# Lecture Notes: Substitutions in an Antibody Fv Against a DUF1844 Domain Protein

The target is a DUF1844 domain-containing protein from a Vulcanimicrobiota bacterium.

Target sequence: MPTVDRMLLEIITTLMLSAHAYLGESPERAADPPSAEIAIDVASVAFERVKERLSSDERLALVQMLTDIRLLYVRKRDA

Starting antibody, VH and VL, each numbered sequentially along its own chain: VH: EVQLVESGGGLVQPGGSLRLSCAASGYTFSYYRMHWVRQAPGKGLEWVGYNFLEAGFINYNEKFKGRFTISSDKSKNTAYLQMNSLRAEDTAVYYCSRGSSFPPLDYWGQGTLVTVSS VL: DIQMTQSPSSLSASVGDRVTITCRASQAIYKYLAWYQQKPGKAPKLLIYSAFFLQTGVPSRFSGSGSGTDFTLTISSLQPEDFATYYCQEYFSIRYTFGQGTKVEIK

Modelled complex:
């Protein structure tokens, strides 16, 4: 049975992939920036709740991934 | 259009130093990682490291730590790879490639050859 | 560090064949897996990222699948221009590890 930490890590990564798709990066999904924002917001909250339990490498990787998706969101929203 | 152009390769003696440059255009430079990847003749791809200016991180393949230094000049949209204490096994084509999590390594330069030989 | 192991190391195939290449990560990388194609004397070219997303301009005969540790690149009908070396790469960790490559040759 996975721990809550492992479950939240899976949820965070899934939400970031979903946000990527909502930003028009999937051929099977129409762009929907408001849904991307929701996914990013929830992923951010989940990360804040779990980050001190992650390894330093995992924490750094998630910080960079969140930075990436936020920058993509701004670019797609403003385009 | 995204373009990456490496320069600075050449012949160098063992123990020498060389600085490679990667001039980038067509995108916001600081928003993407700039990676260095090398390929020795007849061998596979080997990741060297990256600089991610917006996140404030530089990371290296442990193999090169202490000998290679990655840096950037944002005002020139240029990334650099400083290579010191060069050895024959550092002979390779060196590529720069930009990346993010979405997608990784999506544009590559054509590479610059570094030959370390007496 | 995460290690990436490709299988097979090389294969021979004919035009029109269905080709399958696998890649295994030493620990979970979720869907953060990319596939690259490299022809001799050229820079690598991104084919697939997030395990299954086709990069813009890549023909639909290429597809990717997998999650966690086991991933597959499939070419549904091999074309002459597809004879190349293919690399997988994880990008979940901060140390971006490539697989050793799979060479696809003409039979």
């Amino acid at each position: 049975m996975p721990t809550v930490d492992r479950m939240l890590l899976e949820i965070i990564t899934t939400l970031m992939l979903s946000a990527h798709a909502y930003l028009g990066e999937s051929p099977e999904r129409a762009a929907d920036p408001p849904s991307a924002e929701i996914a990013i917001d929830v992923a951010s909250v989940a990360f804040e709740r779990v980050k001190e339990r992650l390894s330093s490498d995992e924490r750094l990787a998630l910080v960079q991934m969140l930075t990436d998706i936020r920058l993509l969101y701004v670019r797609k929203r403003d385009a | 259009e995204v373009q990456l152009v490496e320069s600075g390769g050449g012949l160098v003696q063992p123990g020498g130093s060389l600085r490679l440059s990667c001039a980038a255009s067509g995108y916001t430079f600081s928003y993407y990682r700039m990676h260095w990847v090398r390929q020795a003749p007849g061998k596979g791809l080997e990741w060297v490291g990256y600089n991610f200016l917006e996140a404030g991180f530089i990371n290296y393949n442990e193999k090169f730590k202490g000998r290679f230094t990655i840096s950037s000049d944002k005002s020139k949209n240029t990334a650099y790879l400083q290579m010191n204490s060069l050895r024959a096994e550092d002979t390779a084509v060196y590529y720069c490639s930009r990346g993010s999590s979405f997608p990784p390594l999506d544009y590559w330069g054509q590479g610059t050859l570094v030959t370390v030989s007496s | 560090d995460i290690q990436m192991t490709q299988s097979p190391s090389s294969l021979s195939a004919s035009v029109g064949d269905r080709v399958t290449i696998t890649c295994r990560a030493s620990q979970a990388i979720y869907k953060y897996l990319a596939w690259y194609q490299q022809k001799p004397g050229k820079a690598p070219k991104l084919l697939i990222y997030s395990a299954f997303f086709l990069q813009t301009g890549v023909p639909s005969r290429f597809s990717g699948s997998g999650s966690g540790t086991d991933f597959t690149l499939t070419i549904s009908s091999l074309q002459p221009e597809d004879f190349a070396t293919y690399y997988c790469q994880e990008y979940f960790s901060i140390r971006y590890t490539f697989g050793q490559g799979t060479k696809v040759e003409i039979k």

Every structure and every outcome below is a prediction model's view of the interface, computed and not measured in a laboratory.

1. The first variant combined F to L at position 102 of VH, in CDR-H3, with F to L at position 92 of VL, in CDR-L3. In the starting design, the incumbent here, VH F102 lay against target M16, H20 and I69, while VL F92 rested on target M65. The predicted loss was large, and the starting design stayed the incumbent. The model could not place the variant confidently, so no new contacts could be read. Leucine is hydrophobic but lacks an aromatic ring, and losing two rings may have weakened the fit; the two substitutions cannot be separated.

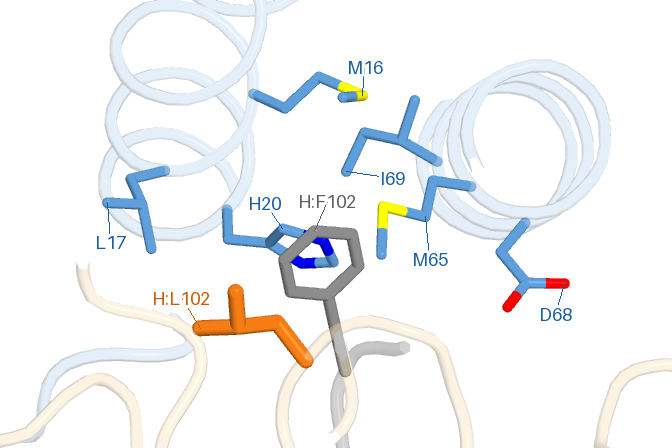
Close-up of F to L at VH position 102, with the old side chain in gray, the new one in orange and target residues M16, L17, H20, M65, D68 and I69 in blue. Each close-up shows one of several predicted models, with close polar atoms joined by dashes; the text counts only contacts that most of the models share.

2. The next variant carried Y to M at position 49 of VL, a framework residue, and I to L at position 94 of VL, in CDR-L3. Y49 had touched target H20, and I94 had sat against target D57, L60 and A61. The predicted effect was strongly negative, and the incumbent was kept. No reliable arrangement emerged for either new side chain. Isoleucine and leucine are equal in size and both hydrophobic, so the contacts do not explain so steep a drop.

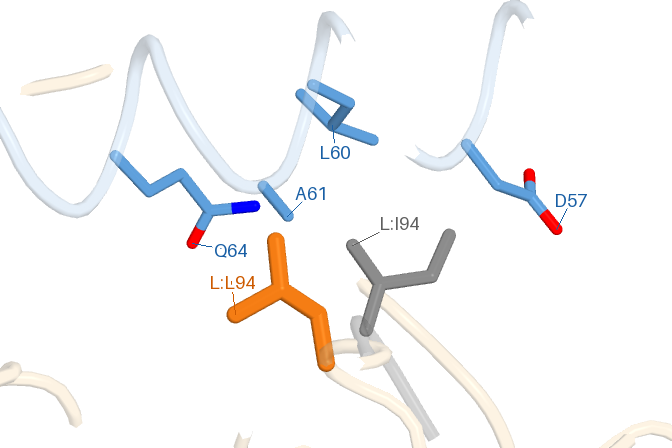
Close-up of I to L at VL position 94, laid onto the earlier design's pose, with target residues D57, L60, A61 and Q64.

3. Two VL substitutions came together here: Y to S at position 32, in CDR-L1, and R to H at position 95, in CDR-L3. Y32 had covered target T13 and M65, and R95 had formed a salt bridge with target D57. By the model, this variant was much less likely to bind, so the incumbent did not change. Its contacts could not be assigned with confidence. A plausible reason is that serine is far smaller than tyrosine and histidine is less reliably charged than arginine, though the share of each is unknown.

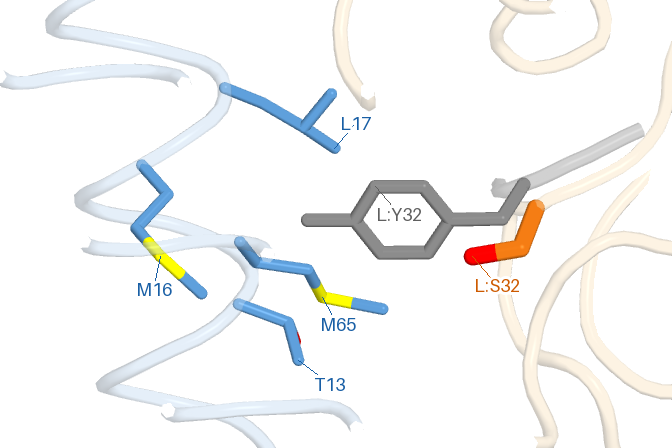
Close-up of Y to S at VL position 32, laid onto the earlier design's pose, with target residues T13, M16, L17 and M65.

4. This variant paired Y to H at position 32 of VH, in CDR-H1, with S to T at position 101 of VH, in CDR-H3. Y32 had only grazed target R75. S101 had lain against target M65 and D68, hydrogen-bonding to D68 through both its backbone and its side chain. The variant was predicted to diminish binding, a plain loss, and the incumbent remained. The new contacts were too uncertain to read. Threonine keeps the hydroxyl but adds a methyl group, which may have been crowded; the histidine could equally have contributed.

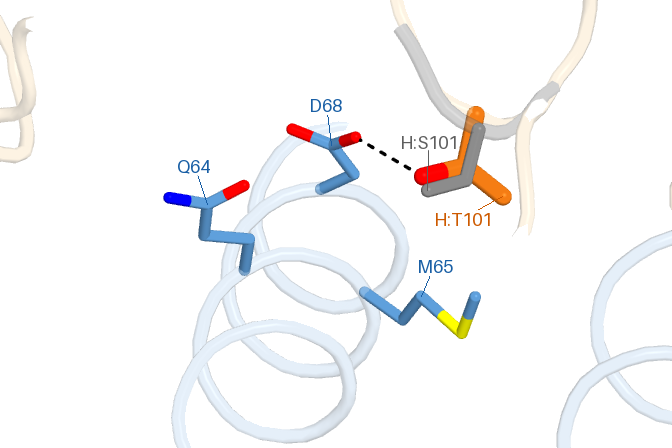
Close-up of S to T at VH position 101, with target residues Q64, M65 and D68.

5. Both substitutions fell in CDR-H2 of VH: E to I at position 54 and N to V at position 59. E54 had rested on target L71, while N59 had made marginal contact with target L60 and Q64. A large predicted loss followed, leaving the incumbent in place. The model gave no dependable placement for the variant. Isoleucine is hydrophobic, as is L71, so the contacts do not account for the result.

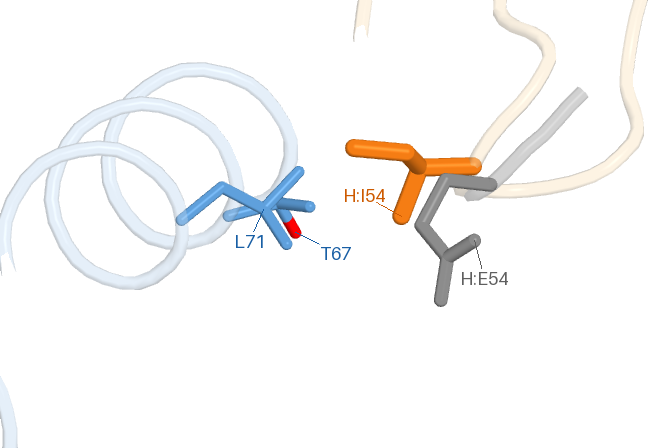
Close-up of E to I at VH position 54, laid onto the earlier design's pose, with target residues T67 and L71.

6. Three substitutions were combined: F to Y at position 52 and E to G at position 54, both in CDR-H2 of VH, and I to K at position 94 of VL. F52 had covered target Q64, T67 and D68; E54 had touched target L71; I94 had sat against target D57, L60 and A61. Binding was predicted to be severely diminished, and the incumbent stood. Again, no trustworthy new contacts were available. One possible cause is lysine's charge beside the hydrophobic L60 and A61, but the other two changes may also have mattered.

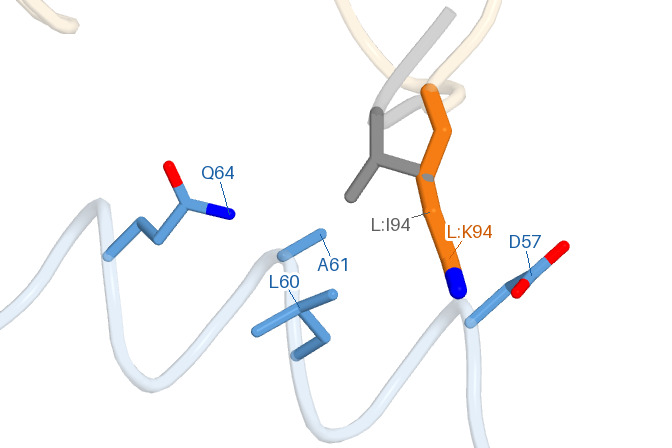
Close-up of I to K at VL position 94, laid onto the earlier design's pose, with target residues D57, L60, A61 and Q64.

7. In VL, Y to K at position 30, in CDR-L1, was joined by F to V at position 53, in CDR-L2. Y30 had lain against target E10 and T13, and F53 against target H20 and S26. The model saw essentially no change, and the incumbent was retained. K30 formed a salt bridge with target E10 and touched L9, whereas V53 held no steady contact. VH F102 gained target L17, while VL K31 lost L17 and VL F92 lost M65. The new charge pairing may have offset the lost contacts.

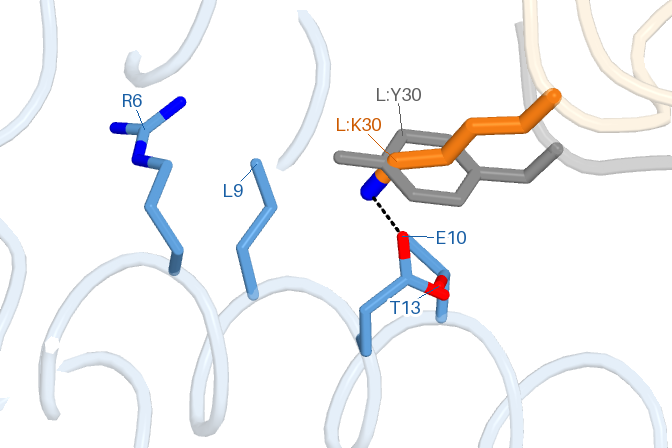
Close-up of Y to K at VL position 30, with target residues R6, L9, E10 and T13.

8. Two neighboring CDR-L3 positions in VL changed: F to I at position 92 and I to L at position 94. F92 had rested on target M65, and I94 on target D57, L60 and A61. The predicted effect was sharply negative, so the incumbent was unchanged. The variant's interface was not resolved with confidence. Loss of the aromatic ring at position 92 may have contributed, but the change at position 94 came with it.

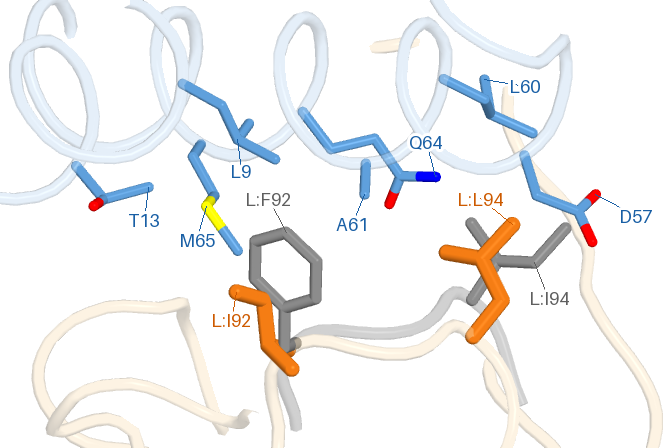
Close-up of F to I at VL position 92 and I to L at VL position 94, with target residues L9, T13, D57, L60, A61, Q64 and M65.

9. This variant joined Y to N at position 50 of VH, in CDR-H2, to S to K at position 50 of VL, in CDR-L2. VH Y50 had lain against target Q64 and hydrogen-bonded to it; VL S50 had merely brushed target L17. The model predicted a large gain, and the variant became the incumbent, carrying both substitutions forward. VL K50 now covered target L17, hydrogen-bonded to H20 and formed a salt bridge with E28. VH N50 had no steady contact, but VH N59 gained a hydrogen bond to Q64. VL F92 gained T13, and VL F53 lost H20. Lysine's positive charge probably suited acidic E28, although the benefit cannot be assigned to it alone.

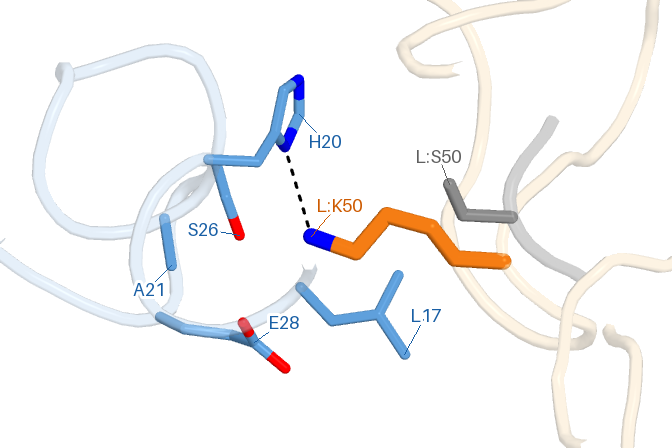
Close-up of S to K at VL position 50, with target residues L17, H20, A21, S26 and E28.

10. The new incumbent received F to V at position 52 and F to L at position 57, both in CDR-H2 of VH, plus Y to H at position 91 of VL, in CDR-L3. F52 had covered target Q64, T67, D68 and L71; F57 had covered L60, V63 and Q64; Y91 had barely met M65. A plain predicted loss resulted, and the incumbent held. V52 and L57 each kept only Q64, and H91 was as marginal as before. VH R33 gained a hydrogen bond to the Q64 backbone, and contact with T67 passed from VH A55 to VH E54. The smaller side chains probably covered too little of the target.

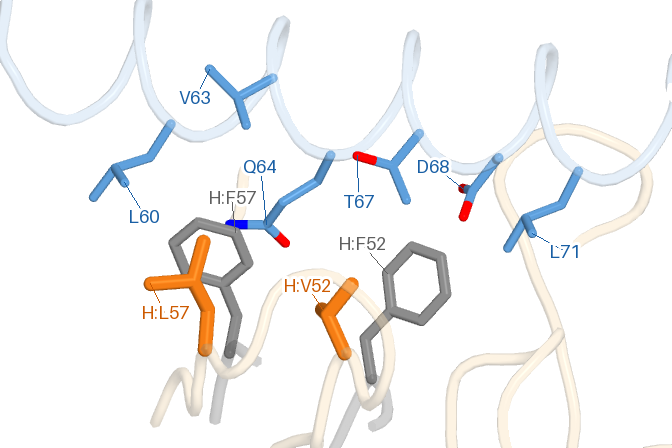
Close-up of F to V at VH position 52 and F to L at VH position 57, with target residues L60, V63, Q64, T67, D68 and L71.

11. Here F to K at position 52 of VH accompanied two VL substitutions, Y to N at position 30 and R to E at position 95. F52 had covered target Q64, T67, D68 and L71; Y30 had touched L9, E10 and T13; R95 had held a salt bridge with D57. The variant was far less likely to bind, by the model, and the incumbent was kept. Its new contacts could not be read reliably. Glutamate facing D57 would put like charges together, a likely but unisolated source of trouble.

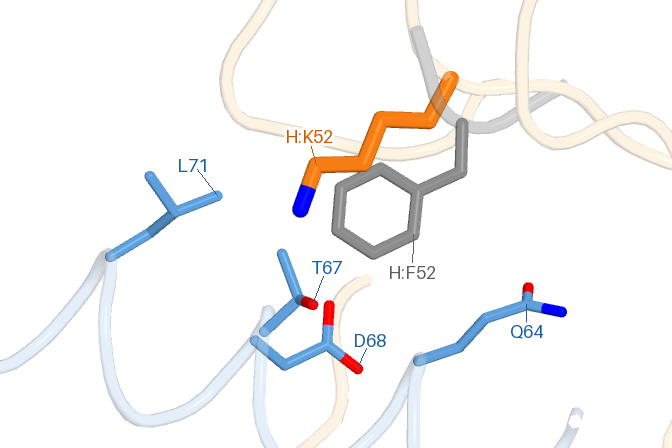
Close-up of F to K at VH position 52, laid onto the earlier design's pose, with target residues Q64, T67, D68 and L71.

12. A to N at position 55 of VH, in CDR-H2, was tried with K to S at position 50 of VL. A55 had rested on target T67, and K50 had reached L17, H20 and E28. The outcome was a predicted loss of plain size, and the incumbent stayed. N55 lost steady contact, and S50 only skimmed L17. VL F53 regained H20; VL F92 exchanged T13 for L62; VH F57 lost V63. Removing lysine's charge, and with it the E28 salt bridge, may explain part of the loss.

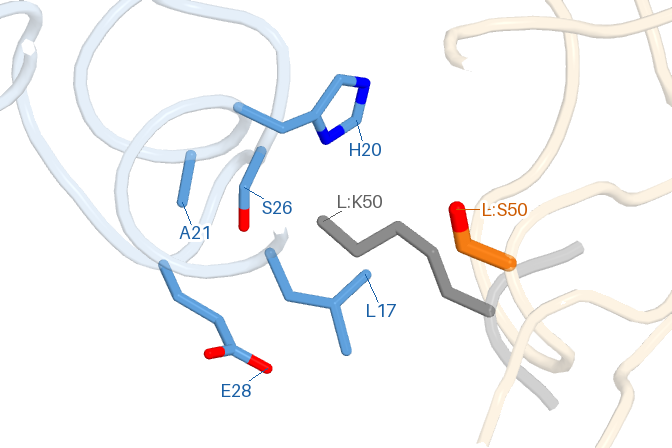
Close-up of K to S at VL position 50, with target residues L17, H20, A21, S26 and E28.

13. The VL substitutions were Y to R at position 49 and F to G at position 92. Y49 had touched target H20, and F92 had lain against T13 and M65. Binding was predicted to fall greatly, with no change of incumbent. The model settled on no clear contacts for the variant. Glycine has no side chain with which to cover T13 and M65, which may have contributed alongside the new arginine.

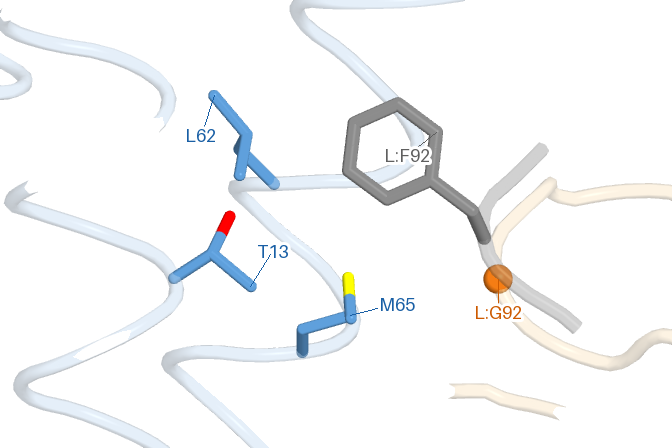
Close-up of F to G at VL position 92, with target residues T13, L62 and M65.

14. Position 32 changed in both chains: Y to T in VH and Y to W in VL. VH Y32 had lain against target R75 and hydrogen-bonded to it; VL Y32 had covered T13, L17 and M65. The predicted effect was again strongly negative, and the incumbent survived. VH T32 kept no steady contact, while VL W32 touched the same three residues as the tyrosine. VH A55 lost T67, VL F53 lost S26 and VL F92 lost T13. Threonine was probably too small to replace tyrosine's contact with R75, but the tryptophan's effect was not isolated.

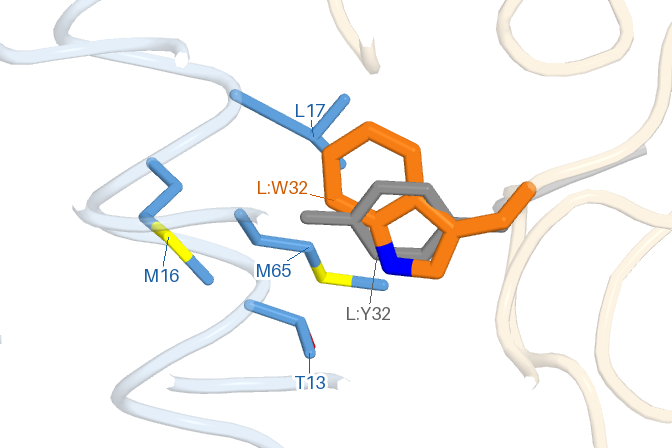
Close-up of Y to W at VL position 32, with target residues T13, M16, L17 and M65.

15. Y to L at position 31 of VH, in CDR-H1, was combined with Y to I at position 49 and F to R at position 53 of VL. VH Y31 had rested on target L71 and R75, VL Y49 on H20, and VL F53 on S26 and P27. A predicted gain of plain size made this variant the incumbent, with all three substitutions carried forward. L31 kept R75 but lost L71, I49 only grazed H20, and R53 formed salt bridges with E25 and E28. VH R33 gained a hydrogen bond to Q64, VH F102 gained M65, and VL K50 gained E25 while losing its hydrogen bond to H20. VL K31 lost L17. Arginine's charge probably suited the acidic pair, though the gain belonged to the combination.

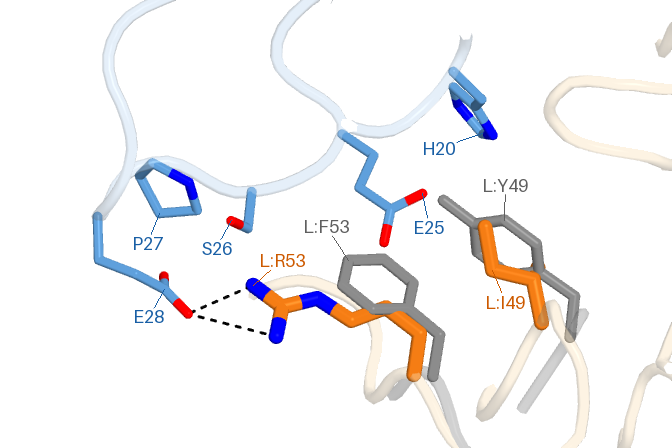
Close-up of F to R at VL position 53 and Y to I at VL position 49, with target residues H20, E25, S26, P27 and E28.

16. This variant returned VH position 31 from L to Y and introduced Y to N at position 30 of VL. L31 had touched target R75, and VL Y30 had lain against L9, E10 and T13. The model predicted another plain gain, and both substitutions entered the incumbent. VH Y31 covered L71 as well as R75, while VL N30 hydrogen-bonded to T13 and T14. VL F92 gained L9, and VH R33 lost its hydrogen bond to Q64. Polar asparagine plausibly suited the two threonines, but the tyrosine's return may have helped too.

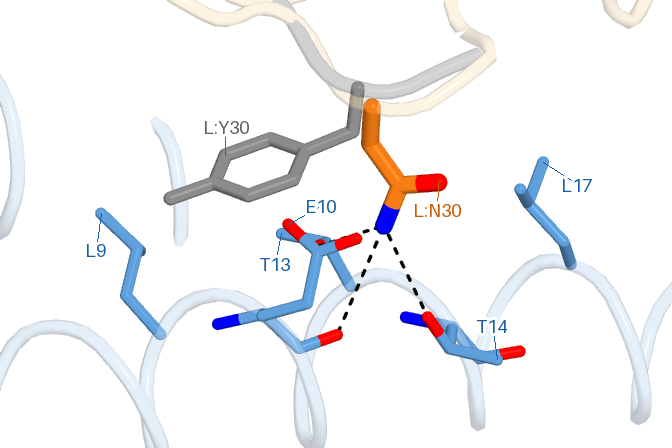
Close-up of Y to N at VL position 30, with target residues L9, E10, T13, T14 and L17.

The overall best design was this last variant. Relative to the start, it carried Y to N at position 50 of VH, and Y to N at 30, Y to I at 49, S to K at 50 and F to R at 53 of VL. Its predicted advantage over the start was large.

Final antibody, VH and VL: VH: EVQLVESGGGLVQPGGSLRLSCAASGYTFSYYRMHWVRQAPGKGLEWVGNNFLEAGFINYNEKFKGRFTISSDKSKNTAYLQMNSLRAEDTAVYYCSRGSSFPPLDYWGQGTLVTVSS VL: DIQMTQSPSSLSASVGDRVTITCRASQAINKYLAWYQQKPGKAPKLLIIKAFRLQTGVPSRFSGSGSGTDFTLTISSLQPEDFATYYCQEYFSIRYTFGQGTKVEIK

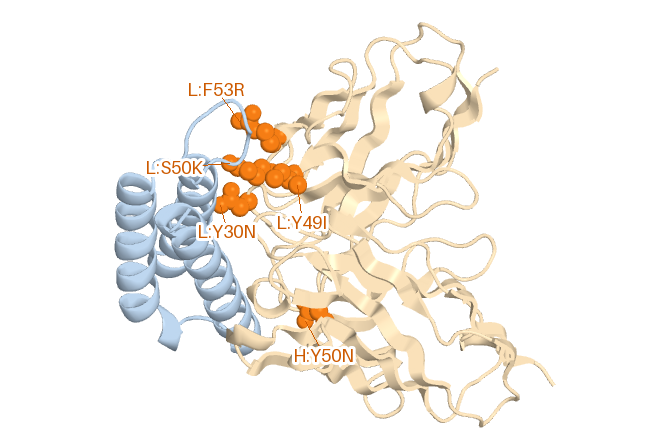
The whole final complex, with the target in pale blue, the binder in pale orange and the side chains that differ from the start as orange spheres.

What does this target want from a binder? The predictions favored broad aromatic side chains at VH 52, 57 and 102, covering the helical surface around M16, H20, L60, Q64 and L71. At VH 52, even tyrosine appeared only in a losing combination. VL F92 also seemed worth keeping, since leucine, isoleucine and glycine there all accompanied losses. So did I94, where leucine and lysine fared poorly, although the contacts do not explain leucine's result.

Charge offered a second lesson. The predictions favored positive side chains at VL 50 and 53 near E25 and E28, and arginine at VL 95 opposite D57. VH S101 and R33 both engaged D68; R33 was never varied, and threonine at 101 was tested only alongside another change.

VH Y32 looked valuable beside R75, as histidine and threonine both came with losses. VH E54 also seemed best left alone, for reasons the contacts do not reveal. VL 30 was more permissive: lysine appeared in a neutral variant, and asparagine in both a loss and a gain. VL 49 accepted isoleucine within a gain, so its tyrosine was not essential in that setting. Overall, the predictions advise against shrinking the aromatic contacts, reversing the charge facing D57, or removing the positive charge near E25 and E28. Because the substitutions were tested in groups, these remain guides to each position, not isolated effects.